# Designing an antibody against DNA polymerase III subunit theta

A phenylalanine projects from a helix of our target, DNA polymerase III subunit theta from Escherichia coli O157:H7. The heavy-chain binding loops of our starting antibody Fv gather around its ring, while the light chain meets neighbouring helical surface. Every structure and binding outcome here comes from computation rather than experiment.

Target: MLKNLAKLDQTEMDKVNVDLAAAGVAFKERYNMPVIAEAVEREQPEHLRSWFRERLIAHRLASVNLSRLPYEPKLK

Starting design: VH: QVQLQESGPGLVKPSQTLSLTCSFSGFSLDTWQYGLGWIRQPSGKGLEWLAHIFVDDIKEYNPSLKSRLTISKDTSKNQVSLKITSVTAADTAVYFCARSRFLSFRIESWGQGTLVTVSS VL: DIQMTQSTSSLSASVGDRVTITCRASQSILIELNWYQQKPGKAVKLLIYWASSLQSGVPSRFSGSGSGTDYTLTISSLQQEDFATYFCQQGLRLPLTFGQGTKLEIK

In silico complex, binder last:
């Protein structure tokens, strides 16, 4: 039987990997690189897809603030 | 193993430019995942974020200090530098090098800090 | 800017005590709340991220909770090495902002 600590470490690693995938989507969107957020979501474990969507919202909010700083050129 | 080491002048006179360098190892700034930057702590005060630099020379500055700050990187030397122009006694602080993730701005690694005193 | 407030600047406690440190954000930060430990002469250490996730290598007596604007750090049984200053930090938006810190002292 696996110990609770080993199980928690695995689950936390999965959440970190899903967060990185969401950050990757927001990064690509910011720089007009090809990405389909729904396709990336479907690659995530089914039980973590709601976590992916929450993280993507947060990363998109952070990215929009970066885009509006006066020293950052706008796209187009 | 991630390591961050600050280097600074110790003492700077008012109106001069303060220059800081962070030497880093154990990760790359050639990827979108991490940024490296600077946080300071004046004596008896809280922590103040100054600037970060990320992949593709993306630079972010604290708006309240932006006109005096310049951050740059030298990836061949694994170094990030910060300059603060026109210093006053208010710039006396411990300066920390800090590594964060891009867009999830938690600081996963901190240097030990270097004290800079601005004094006549 | 998102302001972070730690209403208590210092606490006195004894080894074995349960300690709770609070942090409030001026607006919702979507669990982008981090806790750090600062000791003199040592590098600042990340303890908790996403409000409640324990950083690798941090003892399980540390825990975090909260959502929206109100967050807490709890030490369930204080150890000698836990006497330090604790900061909260929001990671949702630039500029990054910190609470002013809560210094935990030996009683």
């Amino acid at each position: 039987m696996l110990k609770n600590l080993a199980k928690l470490d695995q689950t936390e690693m999965d959440k970190v990997n899903v967060d990185l995938a969401a950050a990757g989507v927001a990064f690509k969107e910011r720089y007009n690189m090809p990405v389909i957020a729904e396709a990336v979501e479907r690659e995530q474990p089914e039980h973590l897809r709601s976590w992916f969507r929450e993280r993507l919202i947060a990363h998109r909010l952070a990215s929009v603030n970066l885009s509006r700083l006066p020293y950052e050129p706008k796209l187009k | 193993q991630v390591q961050l080491q600050e280097s600074g002048p110790g003492l700077v006179k008012p109106s001069q430019t303060l220059s800081l360098t962070c030497s880093f190892s154990g990760f790359s700034l050639d990827t979108w995942q991490y940024g490296l930057g600077w946080i300071r702590q004046p004596s008896g005060k809280g922590l103040e974020w100054l600037a970060h630099i990320f992949v593709d020379d993306i630079k972010e500055y604290n708006p309240s200090l932006k006109s005096r700050l310049t951050i740059s990187k030298d990836t061949s030397k694994n170094q990030v530098s910060l300059k603060i122009t026109s210093v006053t006694a208010a710039d006396t602080a411990v300066y920390f090098c800090a590594r964060s993730r891009f867009l999830s701005f938690r600081i996963e690694s901190w240097g030990q800090g270097t004290l800079v005193t601005v004094s006549s | 800017d998102i302001q972070m407030t730690q209403s208590t600047s210092s606490l006195s406690a004894s080894v074995g005590d349960r300690v709770t440190i609070t942090c409030r954000a001026s607006q919702s930060i979507l669990i982008e709340l981090n806790w750090y430990q600062q000791k003199p002469g040592k590098a600042v250490k990340l303890l908790i991220y996403w409000a409640s996730s324990l950083q690798s290598g941090v003892p399980s007596r540390f825990s975090g909770s909260g959502s929206g604007t109100d967050y807490t750090l709890t030490i369930s049984s204080l150890q000698q090495e836990d006497f330090a200053t604790y900061f909260c930090q929001q990671g949702l938006r630039l500029p990054l902002t910190f609470g002013q810190g809560t210094k935990l002292e030996i009683k």

Numbering runs sequentially along each chain, without an antibody numbering scheme. Binder residues are marked heavy or light, and unmarked residues belong to the target. Each round tests a mutation against the working design, the best one so far.

## Round 1: light Glu32Asp

The short version for light Glu32Asp: worse predicted binding. In CDR-L1, the glutamate forms a salt bridge with target Arg55. Aspartate keeps the charge but is one methylene shorter, so it may struggle to reach. That remains an inference, since the variant cannot be placed reliably on the target. Glutamate stays.

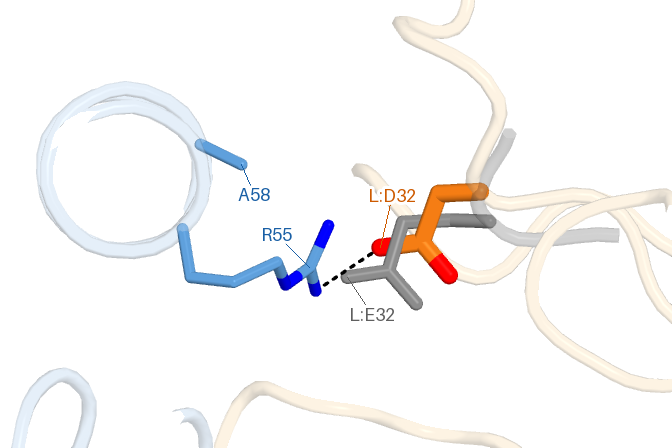
Light Glu32Asp beside target Arg55 and Ala58, with the old side chain gray, the new one orange and target residues blue. Each close-up shows one of several predicted models, with close polar atoms joined by dashes; the text counts only contacts that most of the models share.

## Round 2: light Trp50Tyr

Were the binder to take on light Trp50Tyr, the predicted result would be a large loss of binding. This CDR-L2 tryptophan lies against target Lys15, Val16, Asp19, Trp51 and Arg55. Tyrosine is also aromatic, but its single ring probably cannot span so broad a patch. No trustworthy structure emerges to check this, and tryptophan is retained.

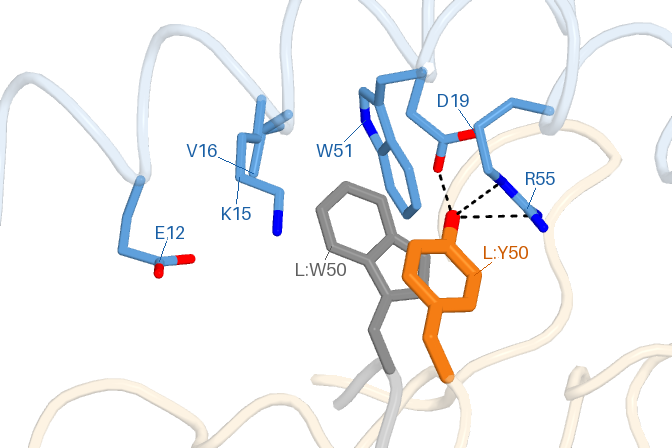
Light Trp50Tyr with target Lys15, Val16, Asp19, Trp51 and Arg55.

## Round 3: light Arg93Leu

Built from the working design, the light Arg93Leu variant is predicted to be much the stronger binder. The CDR-L3 arginine rests against target Asn65. Leucine keeps that contact and adds target Leu61. Nearby, light Leu92 also reaches Leu61, and the backbone of light Leu94 gains a hydrogen bond to Asn65.

An uncharged side chain plausibly settles against this partly nonpolar helix face more easily than arginine, whose charge is costly to remove from water. The mutation joins the working design.

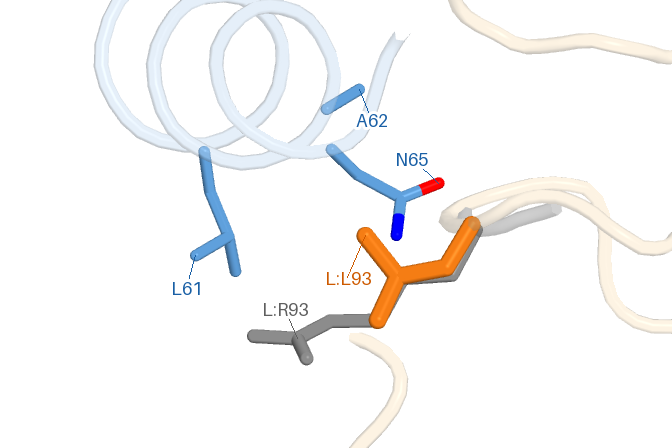
Light Arg93Leu with target Leu61, Ala62 and Asn65.

## Round 4: light Tyr49Lys

In brief, light Tyr49Lys leaves predicted binding about the same. This framework tyrosine hydrogen-bonds to target Glu12, and lysine makes a salt bridge there instead. A salt bridge is not automatically an upgrade, because both charges give up favorable interactions with water. The working design keeps tyrosine.

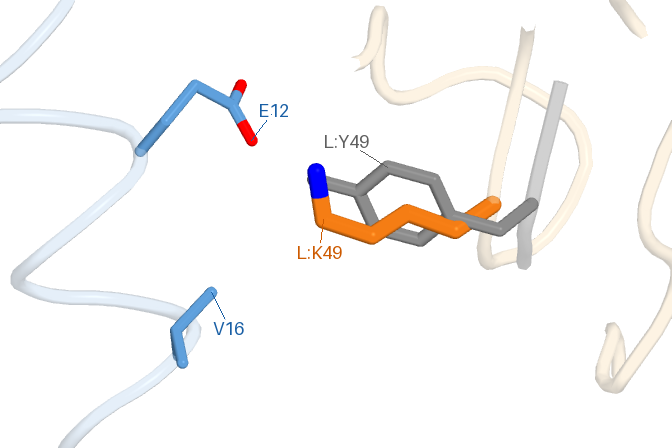
Light Tyr49Lys with target Glu12 and Val16.

## Round 5: heavy Trp32Met

If the binder took on heavy Trp32Met, we would expect little change in binding. The CDR-H1 tryptophan covers target Leu20, Ala23, Gly24 and Phe27, our opening phenylalanine. Methionine holds all but Leu20, while some light-chain contacts with Asn65 and Leu66 fade and heavy Leu103 gains others. A flexible hydrophobic side chain seems adequate here, but offers no advantage, so tryptophan remains.

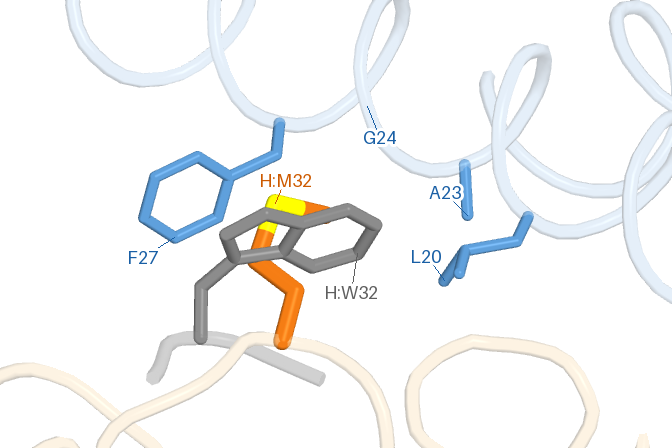
Heavy Trp32Met with target Leu20, Ala23, Gly24 and Phe27.

## Round 6: light Glu32Asn

Compared with the working design, light Glu32Asn is modelled as the weaker binder. The salt bridge to target Arg55 becomes a hydrogen bond from a neutral amide, and heavy Ser104 loses its own bond to that arginine. Asparagine and aspartate are both shorter than glutamate, which suggests that reach matters and that charge alone is insufficient. Glutamate again stays.

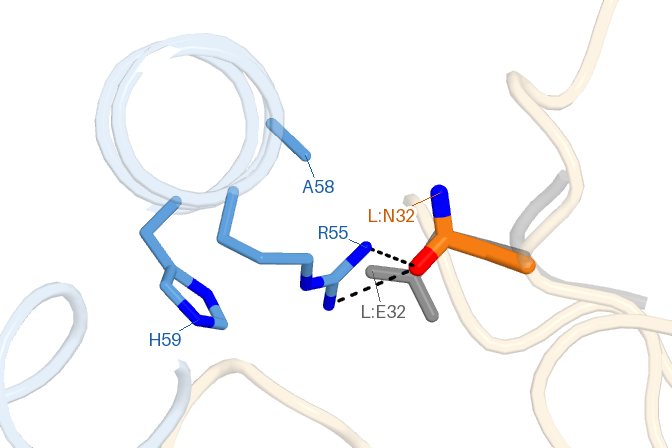
Light Glu32Asn with target Arg55, Ala58 and His59.

## Round 7: light Leu94Asn

The prediction for light Leu94Asn is simple: worse binding. At this CDR-L3 position, the backbone hydrogen bond to target Asn65 survives, but the packing against Leu66 disappears. Light Leu92 also slips off Leu61. The short, polar asparagine may be a poor partner for this nonpolar surface, and it is not carried forward.

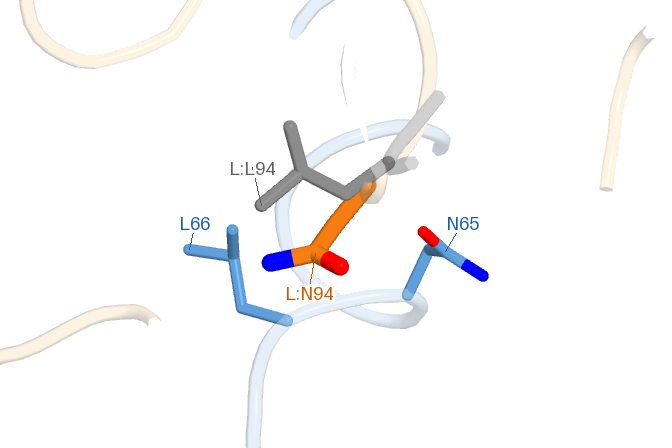
Light Leu94Asn with target Asn65 and Leu66.

## Round 8: light Leu93Tyr

Were the binder to adopt light Leu93Tyr, computed binding would hardly move. Tyrosine preserves leucine's contacts with target Leu61 and Asn65 and adds Ala62, while heavy-chain contacts are both gained and lost. The position apparently accepts uncharged side chains of quite different shapes. Leucine stays.

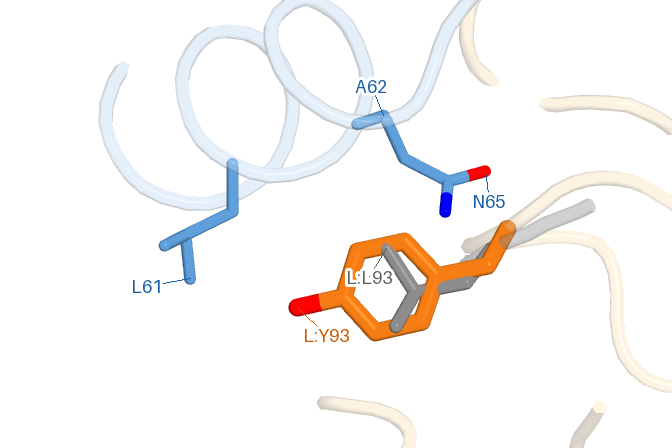
Light Leu93Tyr with target Leu61, Ala62 and Asn65.

## Round 9: heavy Trp32Phe

The heavy Trp32Phe variant is predicted to bind neither more strongly nor more weakly than the working design. Phenylalanine covers the same target residues: Leu20, Ala23, Gly24 and Phe27. Together with the methionine result, this suggests that the patch needs hydrophobic cover more than the indole ring itself. The working design is unchanged.

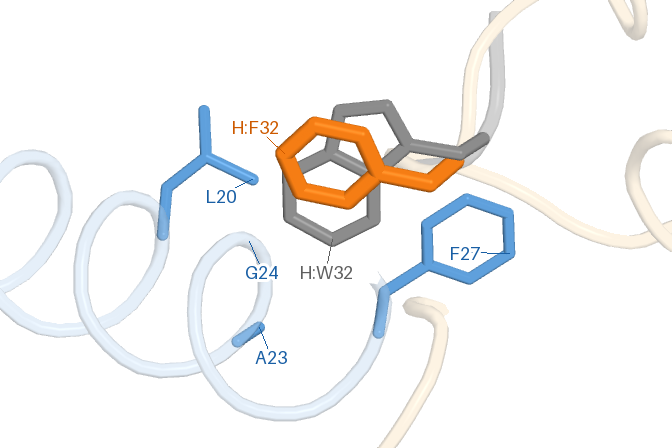
Heavy Trp32Phe with target Leu20, Ala23, Gly24 and Phe27.

## Round 10: light Leu94Gln

The short version for light Leu94Gln: no real change in expected binding. Glutamine keeps both the backbone hydrogen bond to target Asn65 and the contact with Leu66. Its extra methylene may supply the reach that asparagine lacks. That is probably only part of the explanation, since both heavy Trp32 variants lose this Leu66 contact without a net penalty. Leucine is retained.

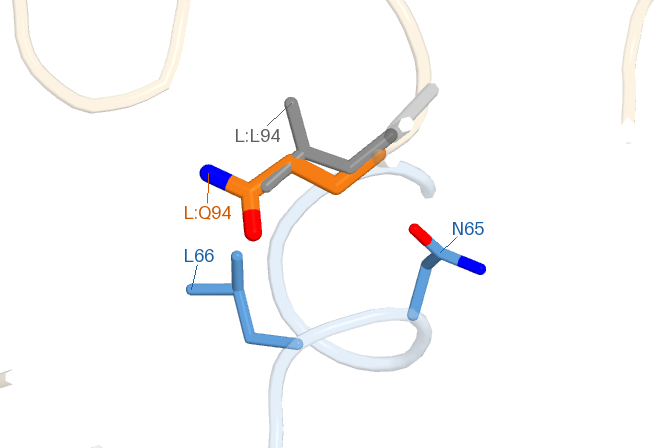
Light Leu94Gln with target Asn65 and Leu66.

## Round 11: light Ser53Lys

Giving the binder light Ser53Lys would bring a predicted loss of binding. In the working design, this CDR-L2 serine only grazes target Glu12 and Lys15. Lysine leans against Glu12 but brings its positive charge close to Lys15, which also loses contact with light Trp50. Repulsion between like charges is a reasonable explanation, and serine stays.

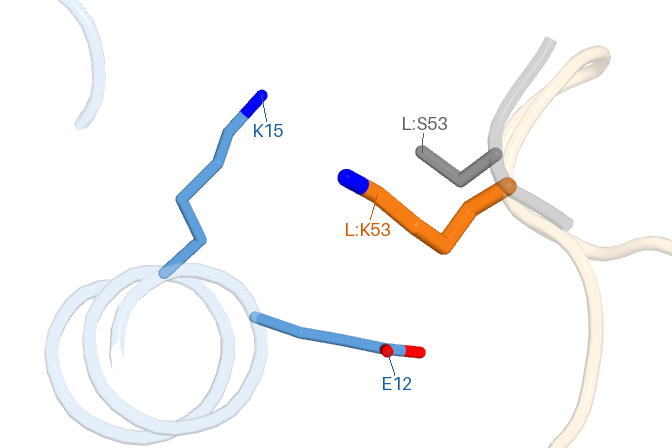
Light Ser53Lys with target Glu12 and Lys15.

## Round 12: heavy Arg106Gly

Made from the working design, the heavy Arg106Gly variant is computed to bind about equally well. The CDR-H3 arginine merely brushes target Val16, and glycine makes no lasting contact. Removing a whole side chain at little cost suggests that it contributes little to the interface. The mutation is not adopted.

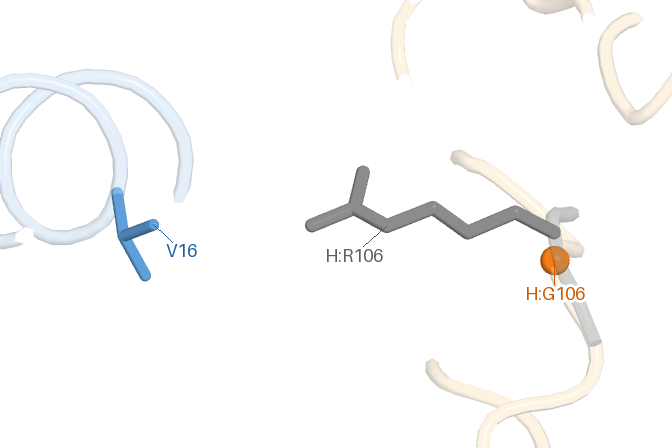
Heavy Arg106Gly with target Val16.

## Round 13: light Ala51Ile

In short, light Ala51Ile gives slightly better predicted binding. Neither side chain at this CDR-L2 position touches the target consistently, so direct contacts do not explain the result. Elsewhere, light Ile31 gains contact with Arg55 as light Trp50 loses it, and heavy Phe105 meets Leu66. The bulkier residue may nudge neighbouring loops. It enters the working design alongside light Arg93Leu.

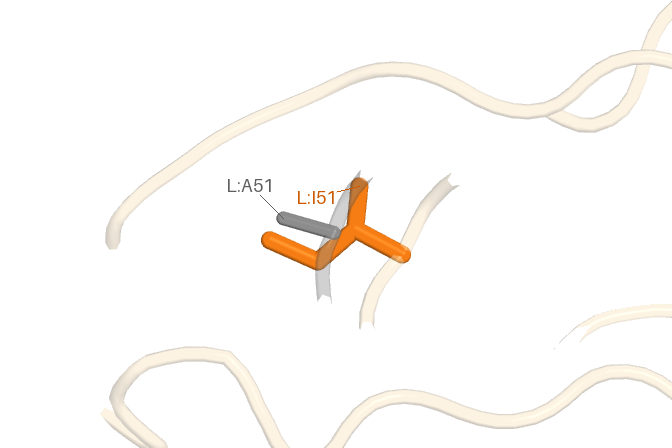
Light Ala51Ile, with no target residue near enough to be drawn.

## Round 14: heavy Ile58Met

Were the binder to take on heavy Ile58Met, the modelled result would be improved binding. The CDR-H2 isoleucine touches target Phe27 and Tyr31, whereas methionine touches only Tyr31. Its neighbours gain, however: heavy Asp56 packs against Tyr31 and hydrogen-bonds to it, and heavy Val55 reaches Leu75.

Replacing a branched side chain with a flexible one may let the whole loop sit better, so it pays to look beyond the mutated residue. Methionine is carried forward.

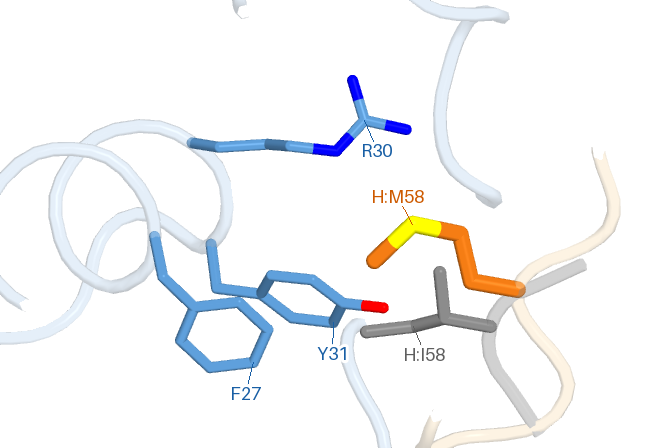
Heavy Ile58Met with target Phe27, Arg30 and Tyr31.

## Round 15: heavy Glu60Thr

Set against the working design, heavy Glu60Thr is predicted to be by far the weaker binder. This CDR-H2 glutamate forms a salt bridge with target Arg30, lies against Leu66 and Ser67, and hydrogen-bonds to both the backbone and side chain of Ser67. Threonine, short and neutral, probably cannot sustain that network, although the variant's placement is too uncertain to inspect. Glutamate stays.

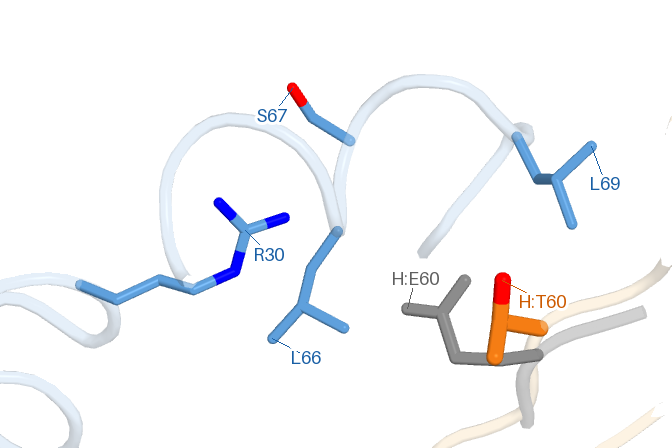
Heavy Glu60Thr with target Arg30, Leu66, Ser67 and Leu69.

## The resulting design

The best design overall carries light Ala51Ile/Arg93Leu and heavy Ile58Met. It is predicted to bind far better than the starting design, and its interface is modelled with confidence.

Final design: VH: QVQLQESGPGLVKPSQTLSLTCSFSGFSLDTWQYGLGWIRQPSGKGLEWLAHIFVDDMKEYNPSLKSRLTISKDTSKNQVSLKITSVTAADTAVYFCARSRFLSFRIESWGQGTLVTVSS VL: DIQMTQSTSSLSASVGDRVTITCRASQSILIELNWYQQKPGKAVKLLIYWISSLQSGVPSRFSGSGSGTDYTLTISSLQQEDFATYFCQQGLLLPLTFGQGTKLEIK

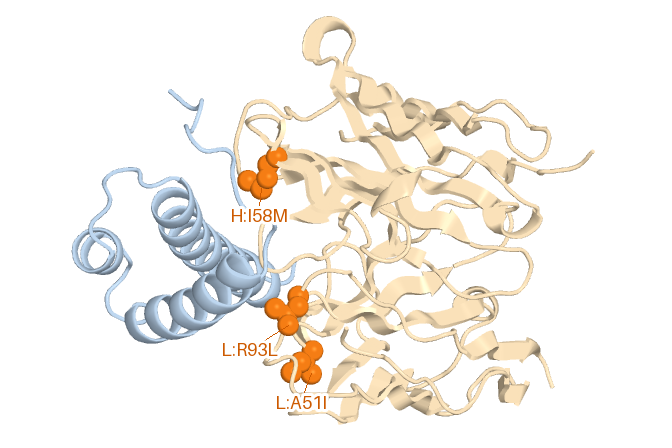
The final complex, with the target pale blue, the binder pale orange and the side chains that differ from the start as orange spheres.

## What this target wants from a binder

The predictions favor long acidic side chains facing the target's arginines: light Glu32 at Arg55 and heavy Glu60 at Arg30. They also favor the broad ring of light Trp50 over the patch around Val16 and Trp51.

On the nonpolar surfaces, they prefer an uncharged leucine or tyrosine at light 93, leucine or glutamine at light 94, and methionine at heavy 58 beside Tyr31. Heavy 32 covers the Phe27 patch about equally well with tryptophan, phenylalanine or methionine. Isoleucine at light 51 adds a slight, apparently indirect benefit.

The same predictions argue against shortening either glutamate, shrinking light Trp50 to tyrosine, placing arginine at light 93 or asparagine at light 94, and putting a lysine at light 53 beside target Lys15.